Scientist: The target is a response regulator transcription factor from a Dehalococcoidia bacterium, possibly just one domain of it.

Its sequence is: MRKSPLILVADDEEPLLRLLKVSLGLEGYDVVTASNGEKAVQAFEGSDPDLAILDIGMPVVDGFGVLKAIREQSTIPVIMLTAMDESSHLERALAGGADDFMTKPFDRIELMARVRAKLRRNGSHHRKQLAESRSRTTGH

The starting binder is a nanobody: QVQLQESGGGLVQPGGSLRLSCAASGDVSNIQLMGWYRQSPGKQRELVATIVLGVPTDHVYSVKGRFTISRENAKNAWYLQMNSLKPEDTGVYYCHAFTWSQKHSWGQGTQVTVSS

Computed backbone of the complex, before any changes:
């Protein structure tokens, strides 16, 4: 059984990927990064993450495309990131099944709190409950 | 915006040491990550060392154990200490900062040459 939650982070800005990988790692998470949407879908399929953080504005396959691919197979929490608060992005993210939405710039402490809340497990059954929930929600 | 200026490069013999300095001006409080890259002859620019600032403490990383990055508390300067230098370390060294508004800020580069 995996000891730490695995977080997929997708963004086309390499320094931001590094910042998020370090920040999440200090919180005790494992991290897989992807520098574009195609790689994000590949990483999702290859590593089975427990949560995804997706930049909307990635080239070719944007964050919405990655969200769609994830939702075909999984109900893991997905947090969307965007450069601007645009009402059409919020509506589209929610309609596509995203669990949260944050604008850049974001407070790293706030992002970590949202990740923790999405992964939180009542009664300290976190990994086993996540595995059971994923197994029960097979309607991709 | 943030502007960066390197200093401390030069010619050094194998086994020697250099200390590179980066001076930063402008909106330095907005820096989220700072570092050093290098570009060796015939190669692409590559990360050498970096500091991810304050979550909740700094996280320091260097690609080689011979190289150490450090910074001033005010975020207006950081340094690359390079020890036991080898000819393969020859290249142009750039200081780098990441901010939300500017993404990448680069210095002009400082030449480091390691040869006998």
């Amino acid at each position: 059984m995996r000891k730490s939650p695995l977080i997929l982070v997708a963004d086309d800005e390499e320094p931001l990927l590094r910042l998020l990988k370090v920040s999440l790692g200090l919180e005790g998470y494992d991290v897989v990064t992807a520098s574009n949407g195609e790689k994000a879908v590949q990483a999702f399929e290859g590593s089975d993450p427990d949560l995804a953080i997706l930049d909307i504005g990635m080239p070719v396959v944007d964050g919405f495309g990655v969200l769609k691919a994830i939702r075909e197979q999984s109900t893991i929490p997905v947090i969307m990131l965007t450069a601007m608060d645009e009402s059409s992005h919020l509506e589209r993210a929610l309609a596509g099944g995203a669990d949260d939405f944050m604008t850049k710039p974001f407070d790293r402490i706030e992002l970590m709190a949202r990740v923790r809340a999405k992964l939180r497990r009542n009664g300290s059954h976190h990994r086993k409950q996540l595995a059971e929930s994923r197994s029960r929600t097979t309607g991709h | 915006q943030v502007q960066l200026q390197e200093s401390g490069g030069g010619l050094v013999q194998p086994g020697g040491s250099l200390r590179l300095s980066c001076a930063a001006s402008g909106d330095v409080s907005n820096i989220q990550l700072m570092g050093w890259y290098r570009q060796s002859p015939g190669k692409q620019r590559e990360l050498v060392a970096t500091i991810v600032l304050g979550v909740p403490t700094d996280h320091v990383y260097s690609v080689k154990g011979r190289f150490t990055i450090s910074r001033e508390n005010a975020k207006n300067a950081w340094y690359l200490q390079m020890n036991s230098l080898k000819p393969e370390d020859t290249g142009v060294y750039y200081c780098h900062a990441f901010t939300w508004s500017q993404k990448h800020s680069w210095g002009q580069g400082t030449q480091v040459t390691v040869s006998s």

Where does it sit on the target?

Colleague: On a largely helical patch, where the target's nonpolar Pro15, Leu16, Leu19, Val22, Pro105 and Phe106 lie among charged Glu13, Arg18, Lys104 and Arg108. All three nanobody CDR loops make contact. Numbering is sequential along each chain, with no antibody scheme. None of these binders has been made or tested; structures and outcomes alike are computed.

Scientist: Take the best design so far as the reference. Is the F98E variant predicted to bind more or less tightly?

Colleague: Far less tightly. Phe98 in CDR3 rests against target Pro15, and with glutamate there is no reliable pose. A charged group is probably a poor replacement for an aromatic face against proline's ring.

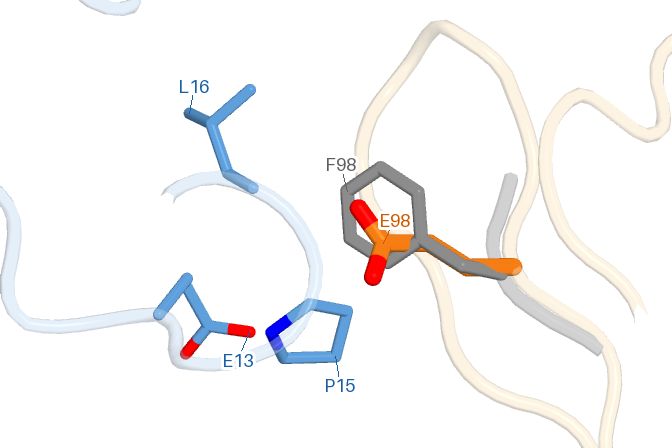
F98E is overlaid on the earlier pose, with the old side chain gray, the new one orange, and target Glu13, Pro15 and Leu16 blue. In every panel, a dashed line is a polar contact in that particular model; some don't hold up in repeat predictions, and the text doesn't count them.

Scientist: Does L33Q improve binding?

Colleague: No, predicted binding is much worse. Leu33 in CDR1 lies against target Arg18, while the glutamine variant cannot be placed with confidence. Arginine has a hydrocarbon stem, which may suit leucine better than a polar amide.

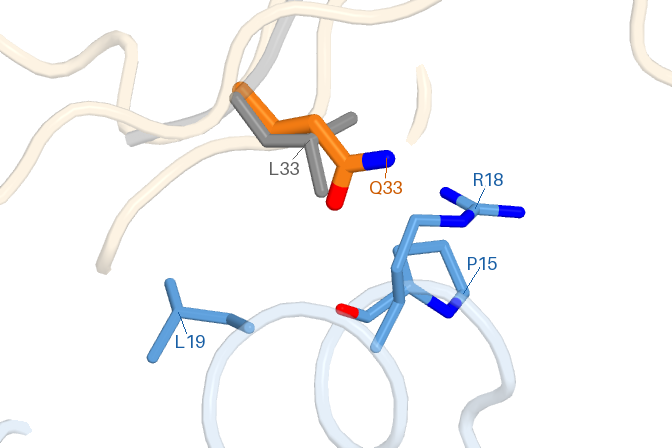
L33Q is overlaid on the earlier pose beside target Pro15, Arg18 and Leu19.

Scientist: How would you classify K103R: enhancing, neutral or detrimental?

Colleague: Detrimental to predicted affinity. Lys103 in CDR3 only grazes target Glu13, whereas arginine forms a salt bridge with it. That looks favorable, so the contacts don't explain the loss.

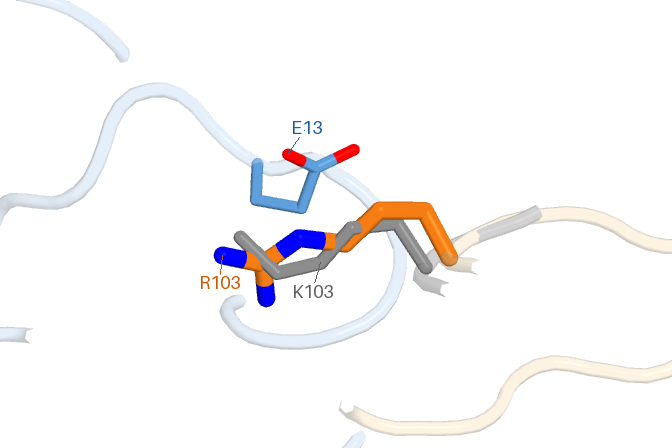
K103R is shown with target Glu13.

Scientist: Does F98K strengthen or weaken the complex?

Colleague: It greatly weakens the modelled complex. The binder loses the ring that covers target Pro15, and no dependable pose emerges. Since either charge fares badly here, the missing nonpolar surface is the likelier cause.

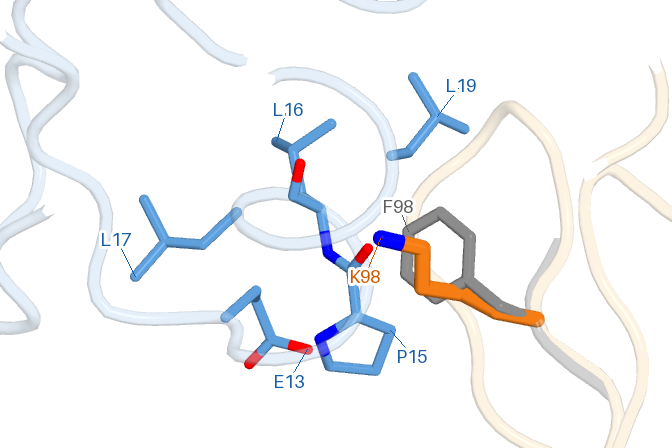
F98K is overlaid on the earlier pose near target Glu13, Pro15, Leu16, Leu17 and Leu19.

Scientist: Briefly, what is the binding consequence of V52Y+V55D?

Colleague: A steep predicted decline. In CDR2, Val52 nestles against target Leu19 and Val22, while Val55 has no consistent partner. The variant's placement is uncertain. Tyrosine may crowd the patch, or aspartate may bring an unwelcome charge, but their effects can't be separated.

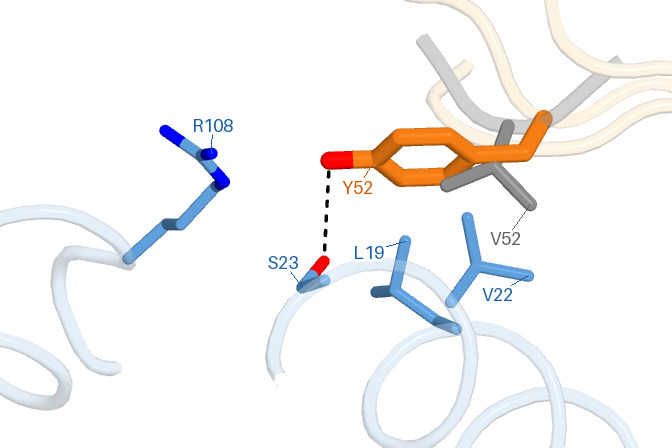
V52Y is shown with target Leu19, Val22, Ser23 and Arg108.

Scientist: Would L53E bind more or less tightly than the reference?

Colleague: About equally, by prediction, so it isn't kept. Leu53 in CDR2 hydrogen-bonds to target Arg108 through its backbone, and glutamate does the same, which may explain the tolerance. Added packing elsewhere, on target Leu19 and Leu26, brings no clear benefit.

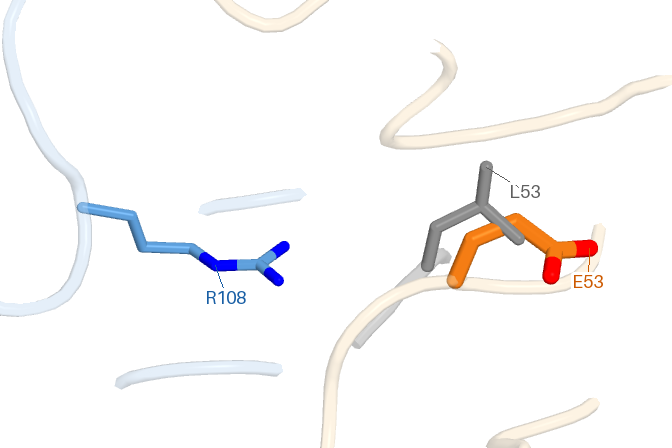
L53E is shown with target Arg108.

Scientist: Does H104S improve binding?

Colleague: Yes, the predicted gain is large, and this becomes the reference. His104 in CDR3 presses on target Pro15, whereas serine only brushes Pro15 and Glu13. Framework Tyr37 gains a hydrogen bond to target Glu14, and binder Gln32 leaves target Leu19. A smaller side chain may let the surrounding surface settle more comfortably.

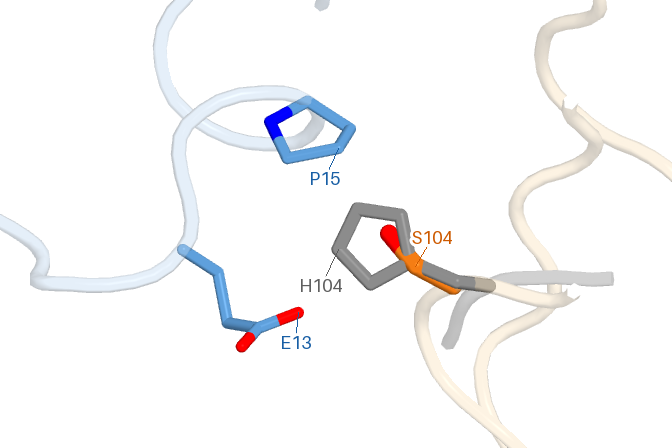
H104S is shown with target Glu13 and Pro15.

Scientist: On that background, is Q102L enhancing, neutral or detrimental?

Colleague: Detrimental to computed affinity. Gln102 in CDR3 has no stable contact, while leucine reaches target Leu16, Lys104, Pro105 and Phe106. Some other packing grows too, but binder Trp100 loses target Leu16 and Lys104, and binder Val52 loses target Leu19. Leucine may be competing with tryptophan for the same surface.

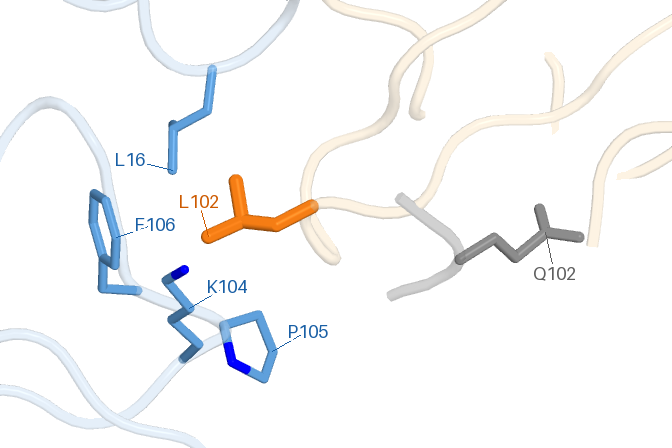
Q102L is shown near target Leu16, Lys104, Pro105 and Phe106, with the old binder overlaid on the new pose.

Scientist: Does S104Y strengthen or weaken the complex?

Colleague: It is predicted to weaken it sharply. Tyrosine replaces serine's light touch with packing against target Pro15. Binder Leu33 also gains target Leu19, and binder Lys103 forms a salt bridge with target Glu13. Despite those additions, a ring at this position seems costly, as with histidine.

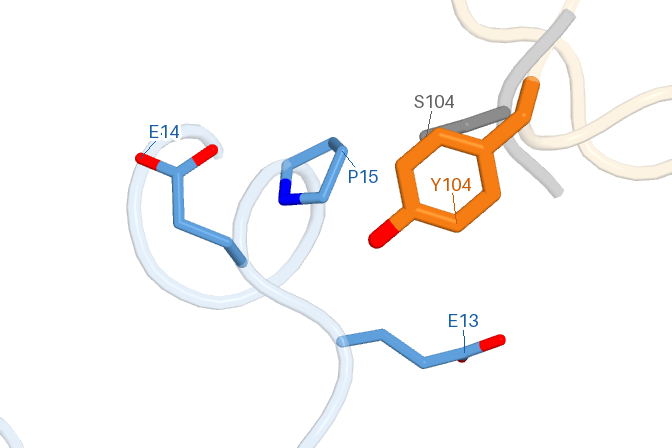
S104Y is shown with target Glu13, Glu14 and Pro15.

Scientist: Sum up the effect of L33D.

Colleague: A large drop in expected binding. In the reference, binder Leu33 touches both Pro15 and Arg18 of the target; aspartate leaves no convincing pose. A nearby arginine apparently isn't enough to make an acid welcome. Together with glutamine, this suggests a need for nonpolar packing.

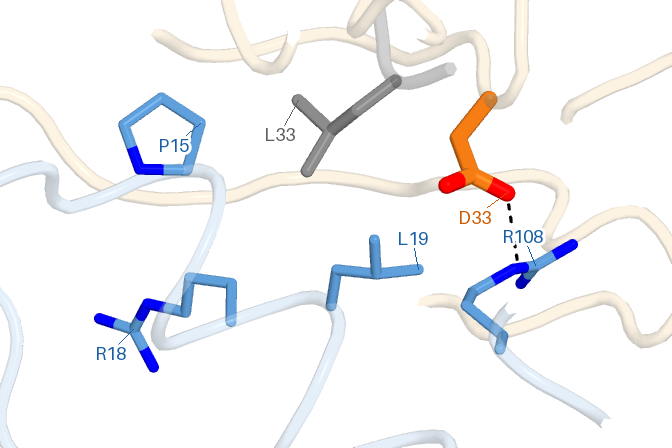
L33D is shown with target Pro15, Arg18, Leu19 and Arg108.

Scientist: Is L53G+T57L expected to bind more or less tightly?

Colleague: Much less tightly. Within CDR2, Gly53 loses the backbone hydrogen bond to target Arg108, while Leu57 reaches target Val22 from a previously unengaged position. Binder Leu33 also loses target Pro15. Glycine might loosen the loop, though neither substitution can be blamed alone.

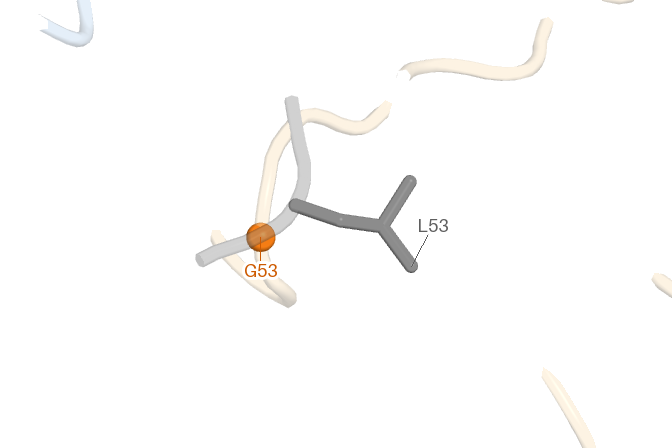
L53G is shown with the old binder overlaid on the new pose and no target residue near enough to draw.

Scientist: Does V55I improve binding?

Colleague: No, the prediction is roughly neutral, and valine stays. Isoleucine extends from CDR2 to target Arg108 and Ile109, where valine has no lasting contact, and binder Gln32 regains target Leu19. This extra packing seems to add little.

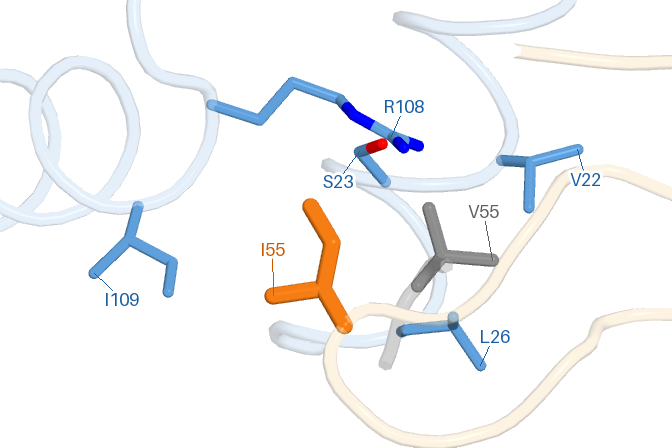
V55I is shown with target Val22, Ser23, Leu26, Arg108 and Ile109.

Scientist: How would you classify L53N+K103H?

Colleague: Strongly detrimental to predicted affinity. Binder Asn53 hydrogen-bonds to target Ser23, replacing the backbone bond to Arg108. Binder His103 keeps lysine's packing against target Glu13 and adds a hydrogen bond. Meanwhile, binder Leu33 trades target Pro15 for Leu19, and binder Tyr37 and His59 lose target Glu14 and Val22, respectively. Those losses may outweigh the new bonds, but either substitution could be responsible.

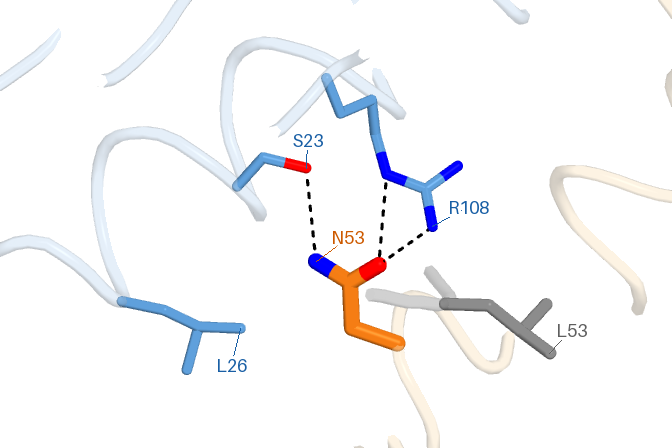
L53N is shown near target Ser23, Leu26 and Arg108, with the old binder overlaid on the new pose.

Scientist: Does S104I strengthen or weaken the complex?

Colleague: It weakens the computed complex severely. Serine just skims target Glu13 and Pro15, and isoleucine yields no trustworthy arrangement. Histidine, tyrosine and isoleucine differ chemically, yet all are larger than serine and all trail it, which points to limited room.

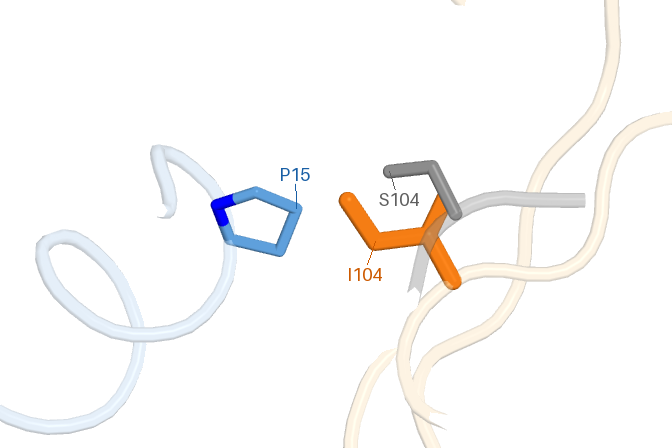
S104I is shown with target Pro15.

Scientist: What is predicted for Q32G+T50E?

Colleague: Improvement. Both substitutions join H104S in the reference. In CDR2, Glu50 keeps threonine's packing against target Arg18 and adds a salt bridge. In CDR1, Gly32 gives up glutamine's hydrogen bond to target Arg108 and scarcely meets Leu19.

The pose shifts as well. Binder Leu53 loses its backbone bond to target Arg108 but settles against Leu19, Val22 and Ser23, while binder Tyr37 and His59 release target Glu14 and Val22. Charge pairing and the new packing could both help, though neither substitution can take sole credit.

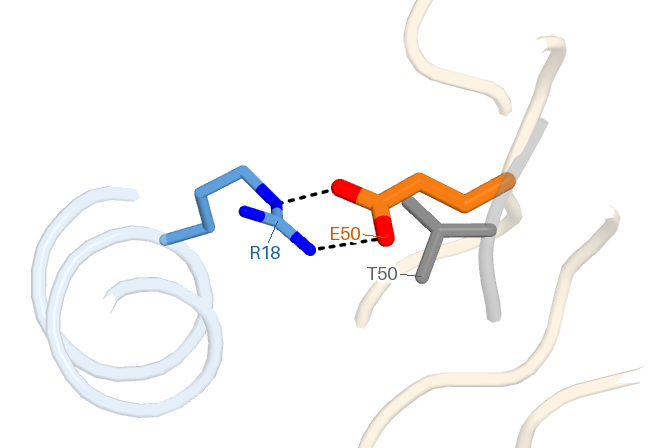
T50E is shown with target Arg18.

Scientist: Does the F98M variant bind more or less tightly than that reference?

Colleague: Far less tightly, according to the prediction. Methionine meets the same target residues as phenylalanine: Glu13, Pro15, Leu16 and Leu19. Elsewhere, binder Leu33 gains target Leu19 and binder Leu53 loses target Leu26. Those contacts hardly explain so large a loss, but a flat, rigid ring may fit better than a flexible chain.

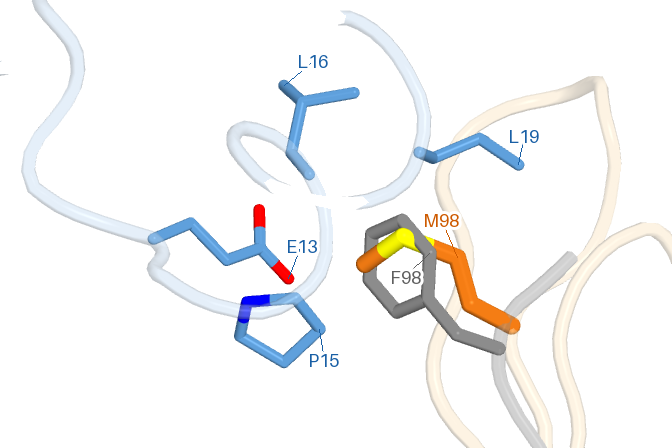
F98M is shown with target Glu13, Pro15, Leu16 and Leu19.

Scientist: Does Q102L improve binding when made in the current reference?

Colleague: Yes, predicted binding improves, and it is kept. Here binder Gln102 already lies against target Leu16, Pro105 and Phe106; leucine meets target Leu16, Lys104 and Pro105. A nonpolar side chain plausibly suits that surface, and this time binder Trp100 loses no contacts. The shifted pose may have removed their competition.

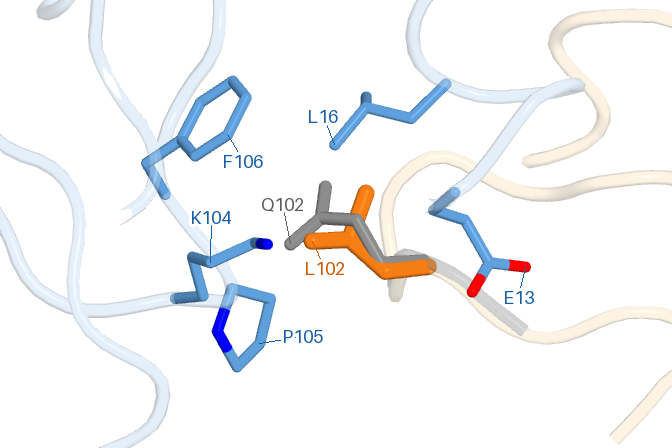
Q102L is shown with target Glu13, Leu16, Lys104, Pro105 and Phe106.

Scientist: Which design is best overall?

Colleague: Q32G+T50E+Q102L+H104S. It is predicted to bind far better than the starting nanobody, with a confidently modelled interface.

Its sequence is: QVQLQESGGGLVQPGGSLRLSCAASGDVSNIGLMGWYRQSPGKQRELVAEIVLGVPTDHVYSVKGRFTISRENAKNAWYLQMNSLKPEDTGVYYCHAFTWSLKSSWGQGTQVTVSS

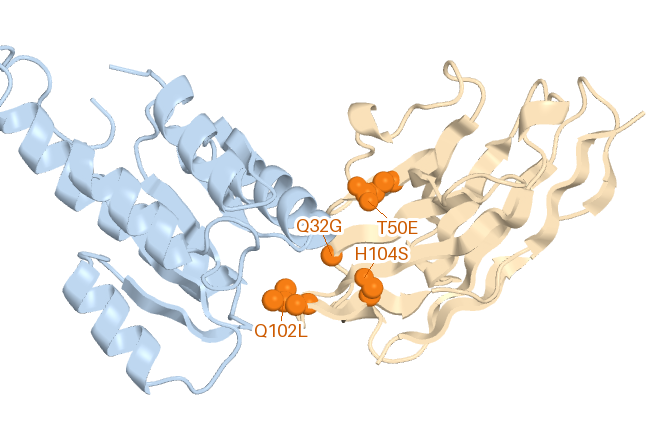
The whole final complex shows the target in pale blue and the binder in pale orange, with side chains that differ from the start as orange spheres.

Scientist: What does this target want from a binder?

Colleague: The predictions favor nonpolar coverage of its helical patch. Binder Phe98 supplies an aromatic ring over target Pro15, Leu16 and Leu19, with binder Leu33 also on Pro15 and Leu19. The binder's aliphatic Val52 and Leu53 cover target Leu19 and Val22. In the final pose, binder Trp100 spans target Leu19, Ser23, Phe106 and Arg108, leaving target Leu16, Lys104 and Pro105 to binder Leu102.

They also favor a small residue, serine, at binder position 104, and Glu50 together with Gly32. In that arrangement target Arg18 receives a salt bridge from Glu50 and a hydrogen bond from framework Tyr37.

On the binder, the predictions argue against replacing Phe98 with a charged or flexible chain, putting polar groups at 33, or adding bulk at 104. Extra contacts alone are a poor guide, and leucine at 102 is favored only in the shifted pose, where it appears to complement Trp100.